The starting design was a 64-residue minibinder, with two helices joined by a loop, set against the regulatory protein RecX from Geobacteraceae. All structures and effects described here were predicted, and none rests on a binding measurement.

Target sequence: MEDEAAVFASALRLLARRDHSCHELERKLRSKGTPSGVIASVLERLAGLGYLDDRRFAERWAESAVAGMRCVGPRLRLELVRRGISEQIVSEVTAELLAVHEESDILTELLNRRFPDYSASRATQKETRRIIHYLQRRGFSIQAIMQALRATEGS

Starting binder: GPSPRVRQLQGELKIAEVALEVGRGMPPDHPLFTAEIIRALEREVRRVRALLEAAERADRAAAA

Computed backbone of the complex, before any changes:
């Protein structure tokens, strides 16, 4: 059984590699067999020192996901909830992110990067279906997807 | 070949038809493809189809 000082040091090494939500770190410490009372004490101490902050984690994670064009909208909300972020923080962070990143701009950039040869006039129905599914799974609205695909017409 | 306007509308119709197909293929309780969204897609298909038919008619008249 590890004592609290050893658990605290282990947690710091995890955080040195990347930021974590409280839920993520709790899960990792639990998987190593750390007793729940020790986990609670370590997490509280790390939060008090500023090493754990769910708001900061959510902001950084969401910005990275959107900047990397990995997910937006409903998919982004789902991914944050899976990491234990409260609904209030999810709503605030996603709203702040949308004030900086327009969905249509992100979508246009992703389309140009991933499907640079797409042409609305020349694409087959099968190709168009594949692209719509790809974009829909990332959380883009069907309206935004249609607008972006139509914008490649006649360029 | 078809005029630039007809080519544009053909592409727009294809996108709208595929979007409607995708929406109709989703599970019945999908939170993002509500009945309202499906009806909007149906209206969009009808709108573009009508515009395409008109553009095709205009092309034929100009070629005569």
């Amino acid at each position: 059984m590890e004592d609290e000082a050893a658990v605290f040091a282990s947690a710091l090494r995890l955080l040195a590699r990347r930021d974590h939500s409280c839920h993520e770190l709790e899960r990792k410490l639990r998987s190593k067999g750390t007793p729940s009372g020790v986990i609670a004490s370590v997490l509280e101490r790390l939060a008090g020192l500023g090493y754990l902050d769910d708001r900061r984690f959510a902001e950084r994670w969401a910005e990275s996901a959107v900047a990397g064009m990995r997910c937006v909208g409903p998919r982004l909300r789902l991914e944050l909830v899976r990491r234990g972020i409260s609904e209030q923080i999810v709503s605030e962070v996603t709203a702040e992110l949308l004030a900086v990143h327009e969905e249509s701009d992100i979508l246009t950039e992703l389309l140009n990067r991933r499907f640079p040869d797409y042409s609305a006039s020349r694409a087959t129905q099968k190709e168009t279906r594949r692209i719509i599914h790809y974009l829909q799974r990332r959380g883009f609205s069907i309206q935004a997807i249609m607008q972006a695909l139509r914008a490649t017409e006649g360029s | 070949g078809p005029s630039p306007r007809v080519r544009q509308l053909q592409g727009e119709l294809k996108i709208a038809e595929v979007a409607l197909e995708v929406g109709r293929g989703m599970p019945p309780d999908h939170p993002l493809f509500t009945a309202e969204i499906i009806r909007a897609l149906e209206r969009e298909v009808r709108r573009v189809r009508a515009l395409l038919e008109a553009a095709e008619r205009a092309d034929r008249a100009a070629a005569a």

Positions up to 64 refer to the binder, and higher numbers to the target. The binder's first helix laid I15, V18, A19 and V22 on a largely nonpolar surface including I132, I142, M146 and L149. Its loop reached P74 and Q136, while E21 and E44 formed salt bridges with R129 and R150. Each round mutated the best design so far, called the parent.

## Round 1: positions 12 and 19

E was changed to D at position 12, and A to L at position 19. E12 had lain against R150 with a backbone hydrogen bond, and A19 had touched I142 and M146. The mutations strengthened predicted binding, and the variant became the parent.

D12 added a salt bridge to R150, and L19 reached I132, plausibly filling nonpolar space that alanine left open. In the loop, H30 hydrogen-bonded to Q136, P31 met P74 and L32 met Q136, although L41 in the second helix left M146. Either mutation could have supplied the gain.

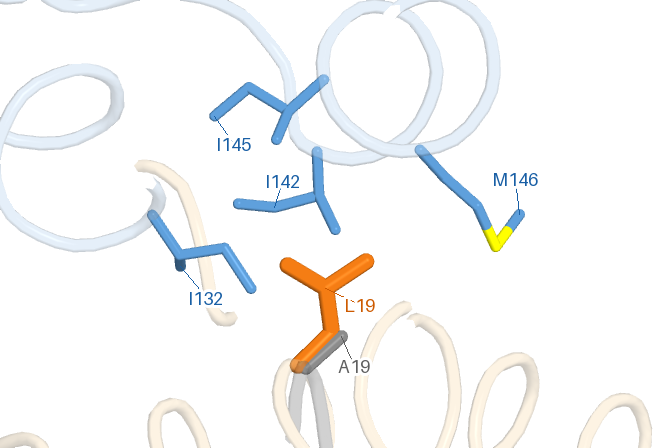
A to L at position 19, near I132, I142 and M146, with the old side chain gray, the new one orange and target residues blue. Each close-up shows one of several predicted models, with close polar atoms joined by dashes; some don't hold up in repeat predictions, and the text doesn't count them.

## Round 2: positions 22 and 33

V became W at position 22, and F became L at position 33. V22 had rested on I132 and H133, and F33 on Q136 and I142. The variant was predicted to be a far weaker binder than the parent.

W22 lay on Q136 and I142 instead, L33 only grazed I142, and neighboring loop residues lost contacts. The bulky indole may have displaced the loop.

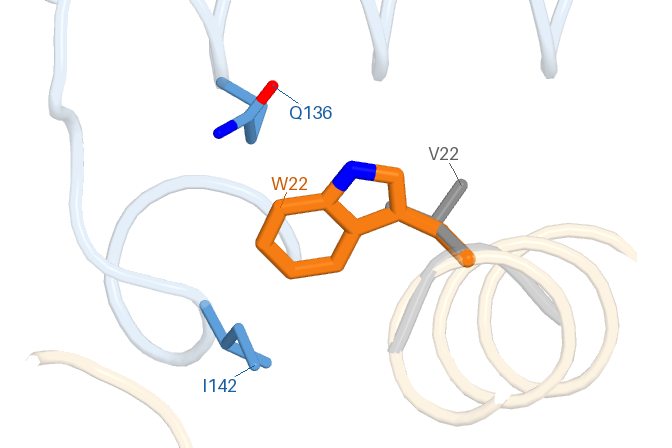
V to W at position 22, near Q136 and I142, with the parent overlaid on the new pose.

## Round 3: positions 14 and 15

This round tested K to Y at position 14 and I to Q at position 15. K14 had hydrogen-bonded to the backbone of A120, S121 and A123, while I15 touched A120, M146, L149 and R150. Modelled binding was far weaker than the parent's.

No reliable placement emerged. Removing an amine from backbone carbonyls and putting an amide on a nonpolar patch could both have been costly.

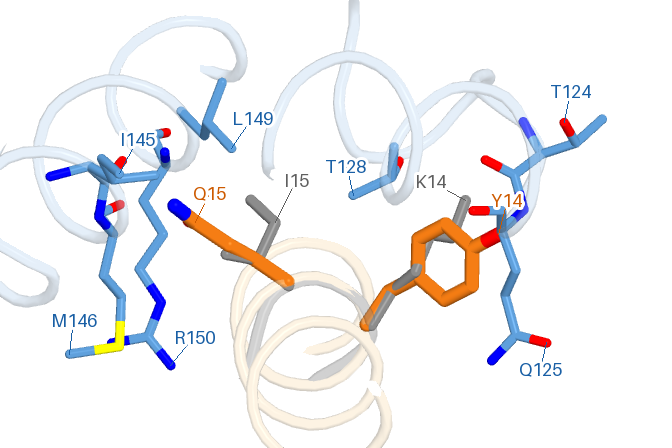
K to Y at position 14 and I to Q at position 15, overlaid on the parent's pose near Q125, M146 and L149.

## Round 4: positions 12 and 37

D reverted to E at position 12, beside R150, and I became V at position 37, where the second helix touched I142. These mutations left predicted binding about the same, and the parent was retained.

E12 kept the backbone hydrogen bond but lost the salt bridge, and V37 still reached I142. That salt bridge therefore seemed dispensable.

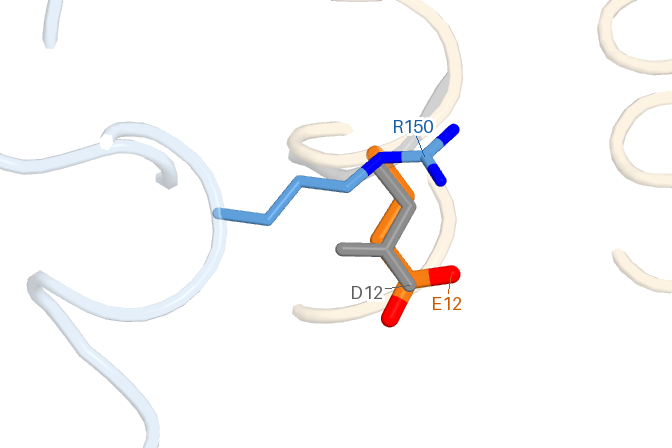
D to E at position 12, beside R150.

## Round 5: positions 18 and 19

V became H at position 18, and L became Y at position 19. V18 had sat among Q125, T128, R129 and I132, and L19 on I132, I142 and M146. The variant was a far weaker binder in the predictions.

The binder changed pose. H18 hydrogen-bonded to T128 and Y19 to Y118, and both left I132. The larger, more polar rings probably did not fit the original seat.

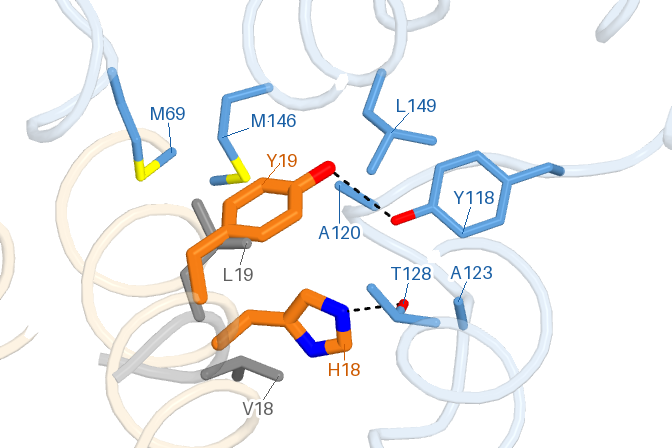
V to H at position 18 and L to Y at position 19, near Y118, T128 and M146, with the parent overlaid on the new pose.

## Round 6: positions 32 and 33

The loop received L to E at position 32 and F to D at position 33. L32 had covered P74, Q136, G139, F140 and I142, and F33 had shared Q136 and I142. This binder was expected to bind more weakly than the parent.

Neither acid held a lasting contact, and H30 lost its bond to Q136. Carboxylates likely preferred water to this uncharged surface.

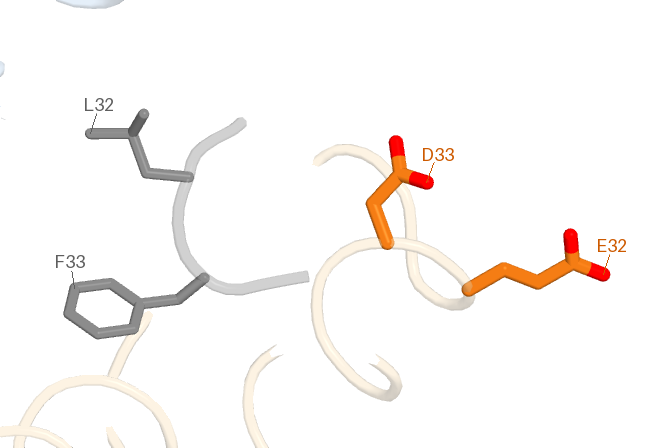
L to E at position 32 and F to D at position 33, with the parent overlaid on the new pose and no target residue close enough to draw.

## Round 7: positions 15 and 35

I became V at position 15, and A became P at position 35. I15 had contacted A120, M146, L149 and R150, whereas A35 had no persistent target contact. The mutations strengthened computed binding, and both passed into the new parent.

V15 gave up only A120, and P35 also made no lasting contact. The contacts did not explain the gain. Valine may have fitted more comfortably, or proline may have steadied the start of the second helix.

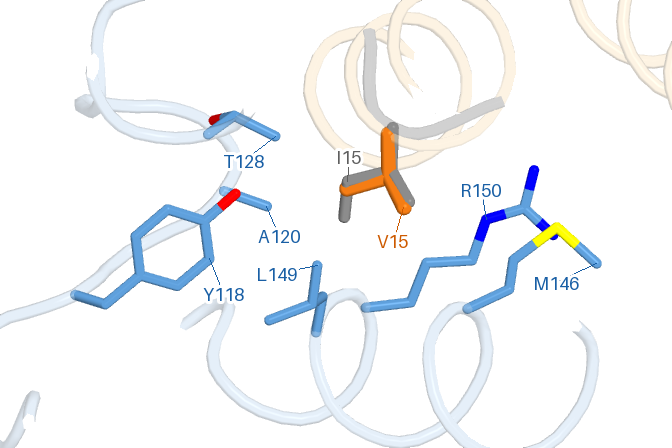
I to V at position 15, near A120, M146, L149 and R150.

## Round 8: positions 32 and 44

L became F at position 32, in the loop patch between P74 and I142, and E became Y at position 44, which had touched M146 and paired with R150. The variant was modelled as a far weaker binder than the parent.

F32 retained only G139 and I142, and Y44 only M146. Although Q8 gained a hydrogen bond to the R150 backbone, D12 lost its own and V15 left R150. Losing the acid may have loosened this end, but the loop fitted less well too.

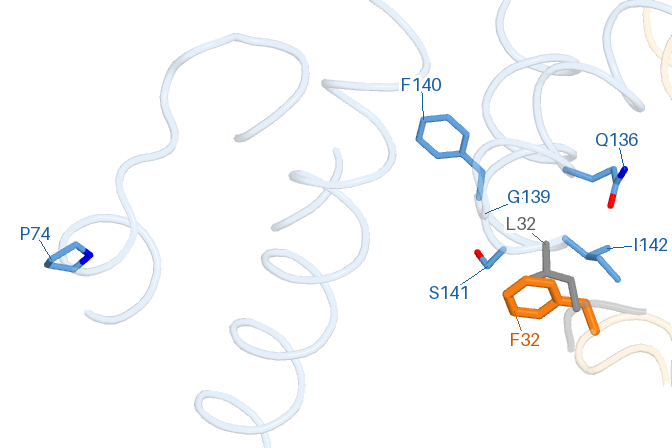
L to F at position 32, near P74, G139 and I142.

## Round 9: positions 15 and 32

Next came V to T at position 15, against M146, L149 and R150, and L to E at position 32, in the patch beside P74. Predicted binding fell far below the parent's.

T15 lost R150, E32 kept only I142, and I37 left I142. Q8 again replaced D12 on the R150 backbone, so that shift did not require mutating E44. Both mutations added polarity to nonpolar contacts, a likely penalty.

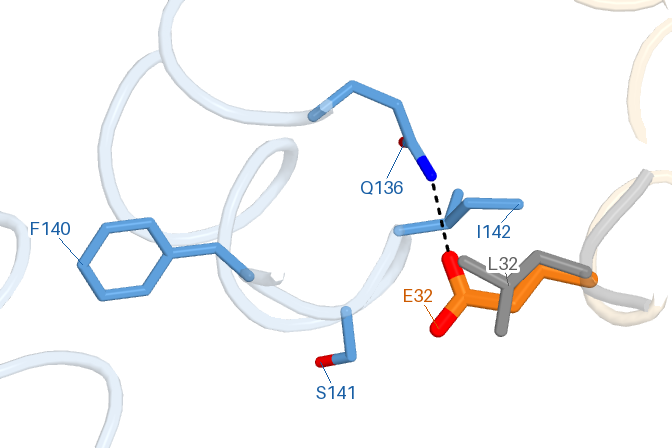
L to E at position 32, near Q136, F140 and I142, with the parent overlaid on the new pose.

## Round 10: positions 14 and 33

K became E at position 14, which had bonded to the backbone of A120, S121 and A123. F became H at position 33, which had lain on Q136 and I142. The pair greatly weakened predicted binding.

The complex could not be modelled with confidence. Glutamate cannot donate lysine's hydrogen bonds, and histidine is more polar than phenylalanine, so either could have been responsible.

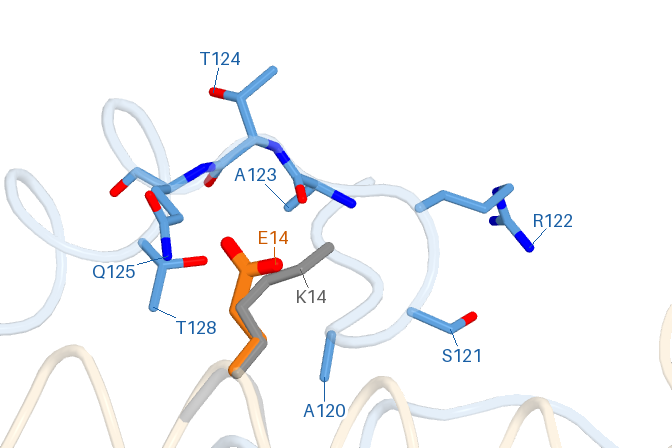
K to E at position 14, overlaid on the parent's pose near A120, S121 and A123.

## Round 11: positions 32 and 44

L became Y at position 32, in the patch from P74 to I142, and E became K at position 44, the partner of R150. The variant was computed to be a much weaker binder.

Y32 made broad contact and hydrogen-bonded to the G139 backbone, but K44 disengaged. Q8 took over D12's backbone bond, V15 left R150 and I37 left I142. Repulsion between K44 and R150 may have outweighed anything the tyrosine offered.

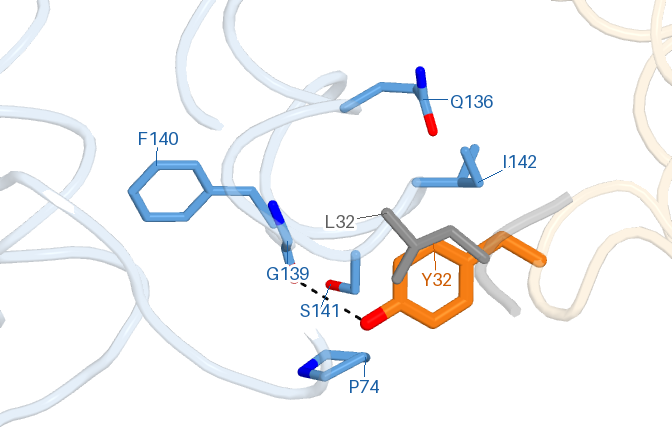
L to Y at position 32, near P74, G139, S141 and I142.

## Round 12: positions 8 and 12

Q became R at position 8, which had touched E153, and D became Y at position 12, which had paired with R150. This binder was predicted to bind more weakly than the parent.

R8 only brushed E153, despite their opposite charges. Y12 kept the backbone bond without the salt bridge. Since round 4 had tolerated losing that bridge, the cause might have been tyrosine's bulk or the mutation at position 8.

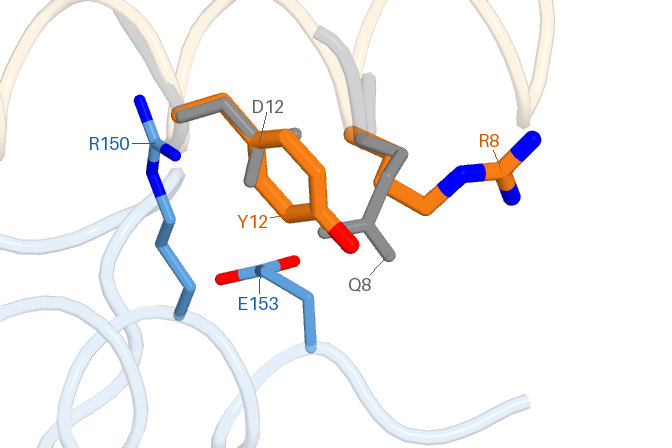
Q to R at position 8 and D to Y at position 12, near R150 and E153.

## Round 13: positions 12 and 32

D became K at position 12, against R150, and L became H at position 32, against P74, Q136 and their neighbors. Computed binding was essentially unchanged, and the parent stayed.

K12 preserved the backbone bond despite the charge reversal, suggesting that this bond mattered more than charge. H32 lost P74 and Q136 but touched S141 and hydrogen-bonded to the G139 backbone, perhaps in compensation.

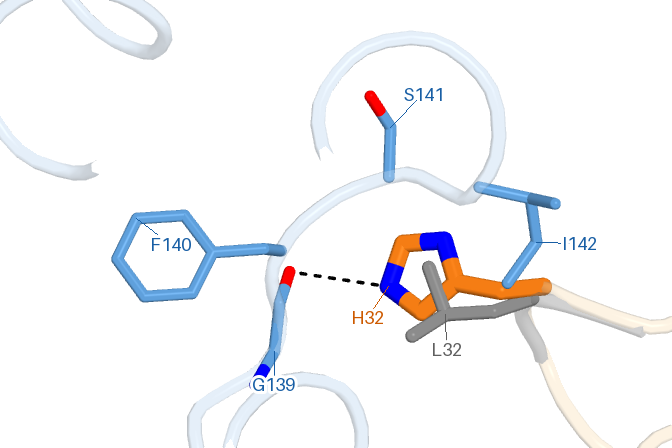
L to H at position 32, near G139, S141 and I142, with the parent overlaid on the new pose.

## Round 14: positions 11 and 21

G became W at position 11, which had skimmed A120 and S121, and E became W at position 21, the partner of R129. The variant was predicted to be a far weaker binder.

No dependable pose was found. Tryptophan may have crowded the space over glycine, while the other mutation removed the acid facing R129.

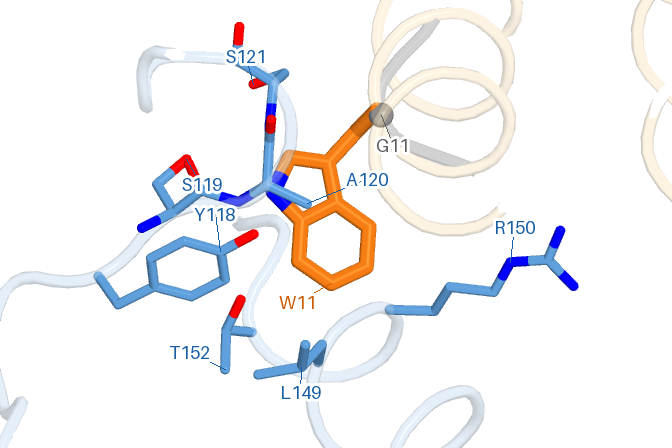
G to W at position 11, overlaid on the parent's pose near A120, S121 and L149.

## Round 15: positions 12 and 19

This round combined D to E at position 12, beside R150, with L to I at position 19, on I132, I142 and M146. Modelled binding was weaker than the parent's.

E12 again lacked the salt bridge, and I19 no longer reached I142. Because round 4 had tolerated E12, isoleucine's different branching was the likelier cause, though it was not tested alone.

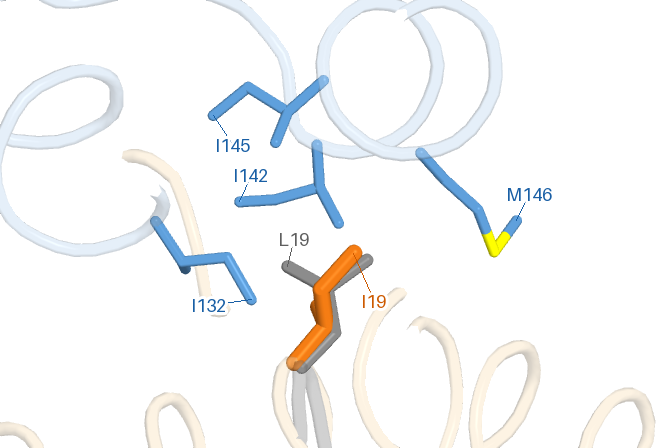
L to I at position 19, near I132, I142 and M146.

## Round 16: positions 7 and 21

R became F at position 7, which had lightly touched S121 and E153, and E became Q at position 21, opposite R129. The mutations sharply weakened predicted binding.

The binder's placement was uncertain. As in round 14, position 21 had lost its charge, hinting that the R129 salt bridge mattered, although F7 could have contributed.

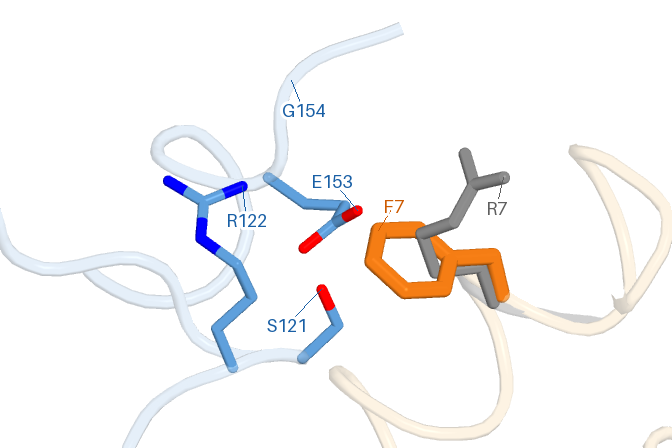
R to F at position 7, overlaid on the parent's pose near S121 and E153.

## Round 17: positions 33 and 44

F became Y at position 33, on Q136 and I142, and E became P at position 44, on M146 and R150. The variant was expected to be a far weaker binder than the parent.

Y33 kept both contacts and added a hydrogen bond to the F140 backbone. P44 disengaged, D12 lost its backbone bond, V15 left R150 and P31 left P74. Proline removed the acid and probably distorted the second helix.

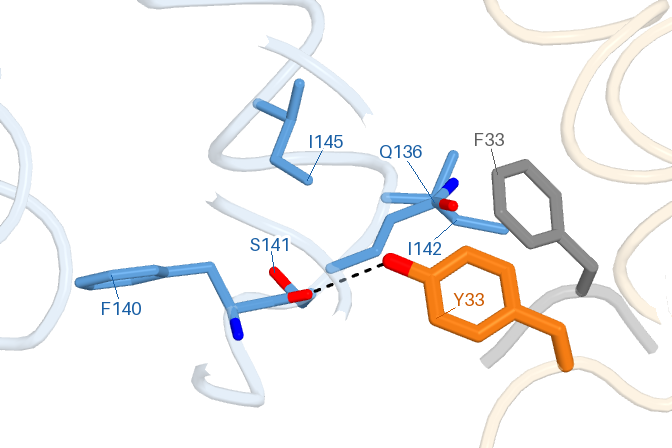
F to Y at position 33, near Q136, F140 and I142.

## What the predictions favor

The best design came from round 7 and carried D12, V15, L19 and P35. It had a confidently modelled interface and was predicted to bind far more strongly than the starting design.

Final binder: GPSPRVRQLQGDLKVAEVLLEVGRGMPPDHPLFTPEIIRALEREVRRVRALLEAAERADRAAAA

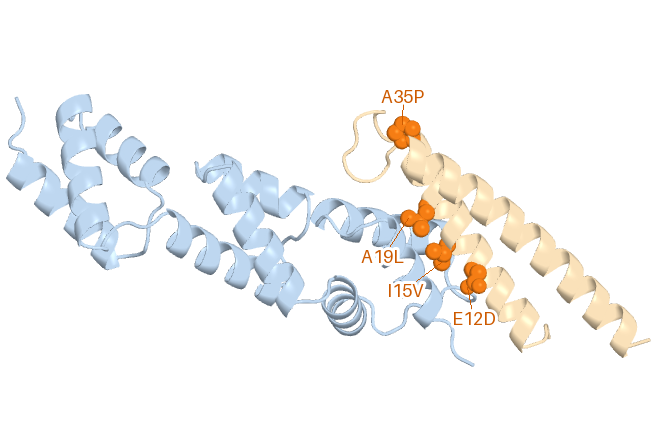
The final complex, with the target pale blue, the binder pale orange and side chains that differ from the start as orange spheres.

Because mutations came in pairs, each position's role remains an inference. The predictions favor compact aliphatic side chains on the first helix: valine at 15, 18 and 22 and leucine at 19, covering I132, I142, M146 and L149. In the loop, they favor L32 and F33 around Q136 and I142, with histidine tolerated at 32.

Around this core, they favor K14 for the target backbone near A120, E21 for R129 and E44 for R150. Position 12 appears flexible in charge, while its backbone bond to R150 persisted in every design that matched or beat its parent. The changes to avoid are large rings at 11, 18, 19 or 22, polar groups at 15, acids at 32 or 33, and loss of the charges at 14, 21 or 44.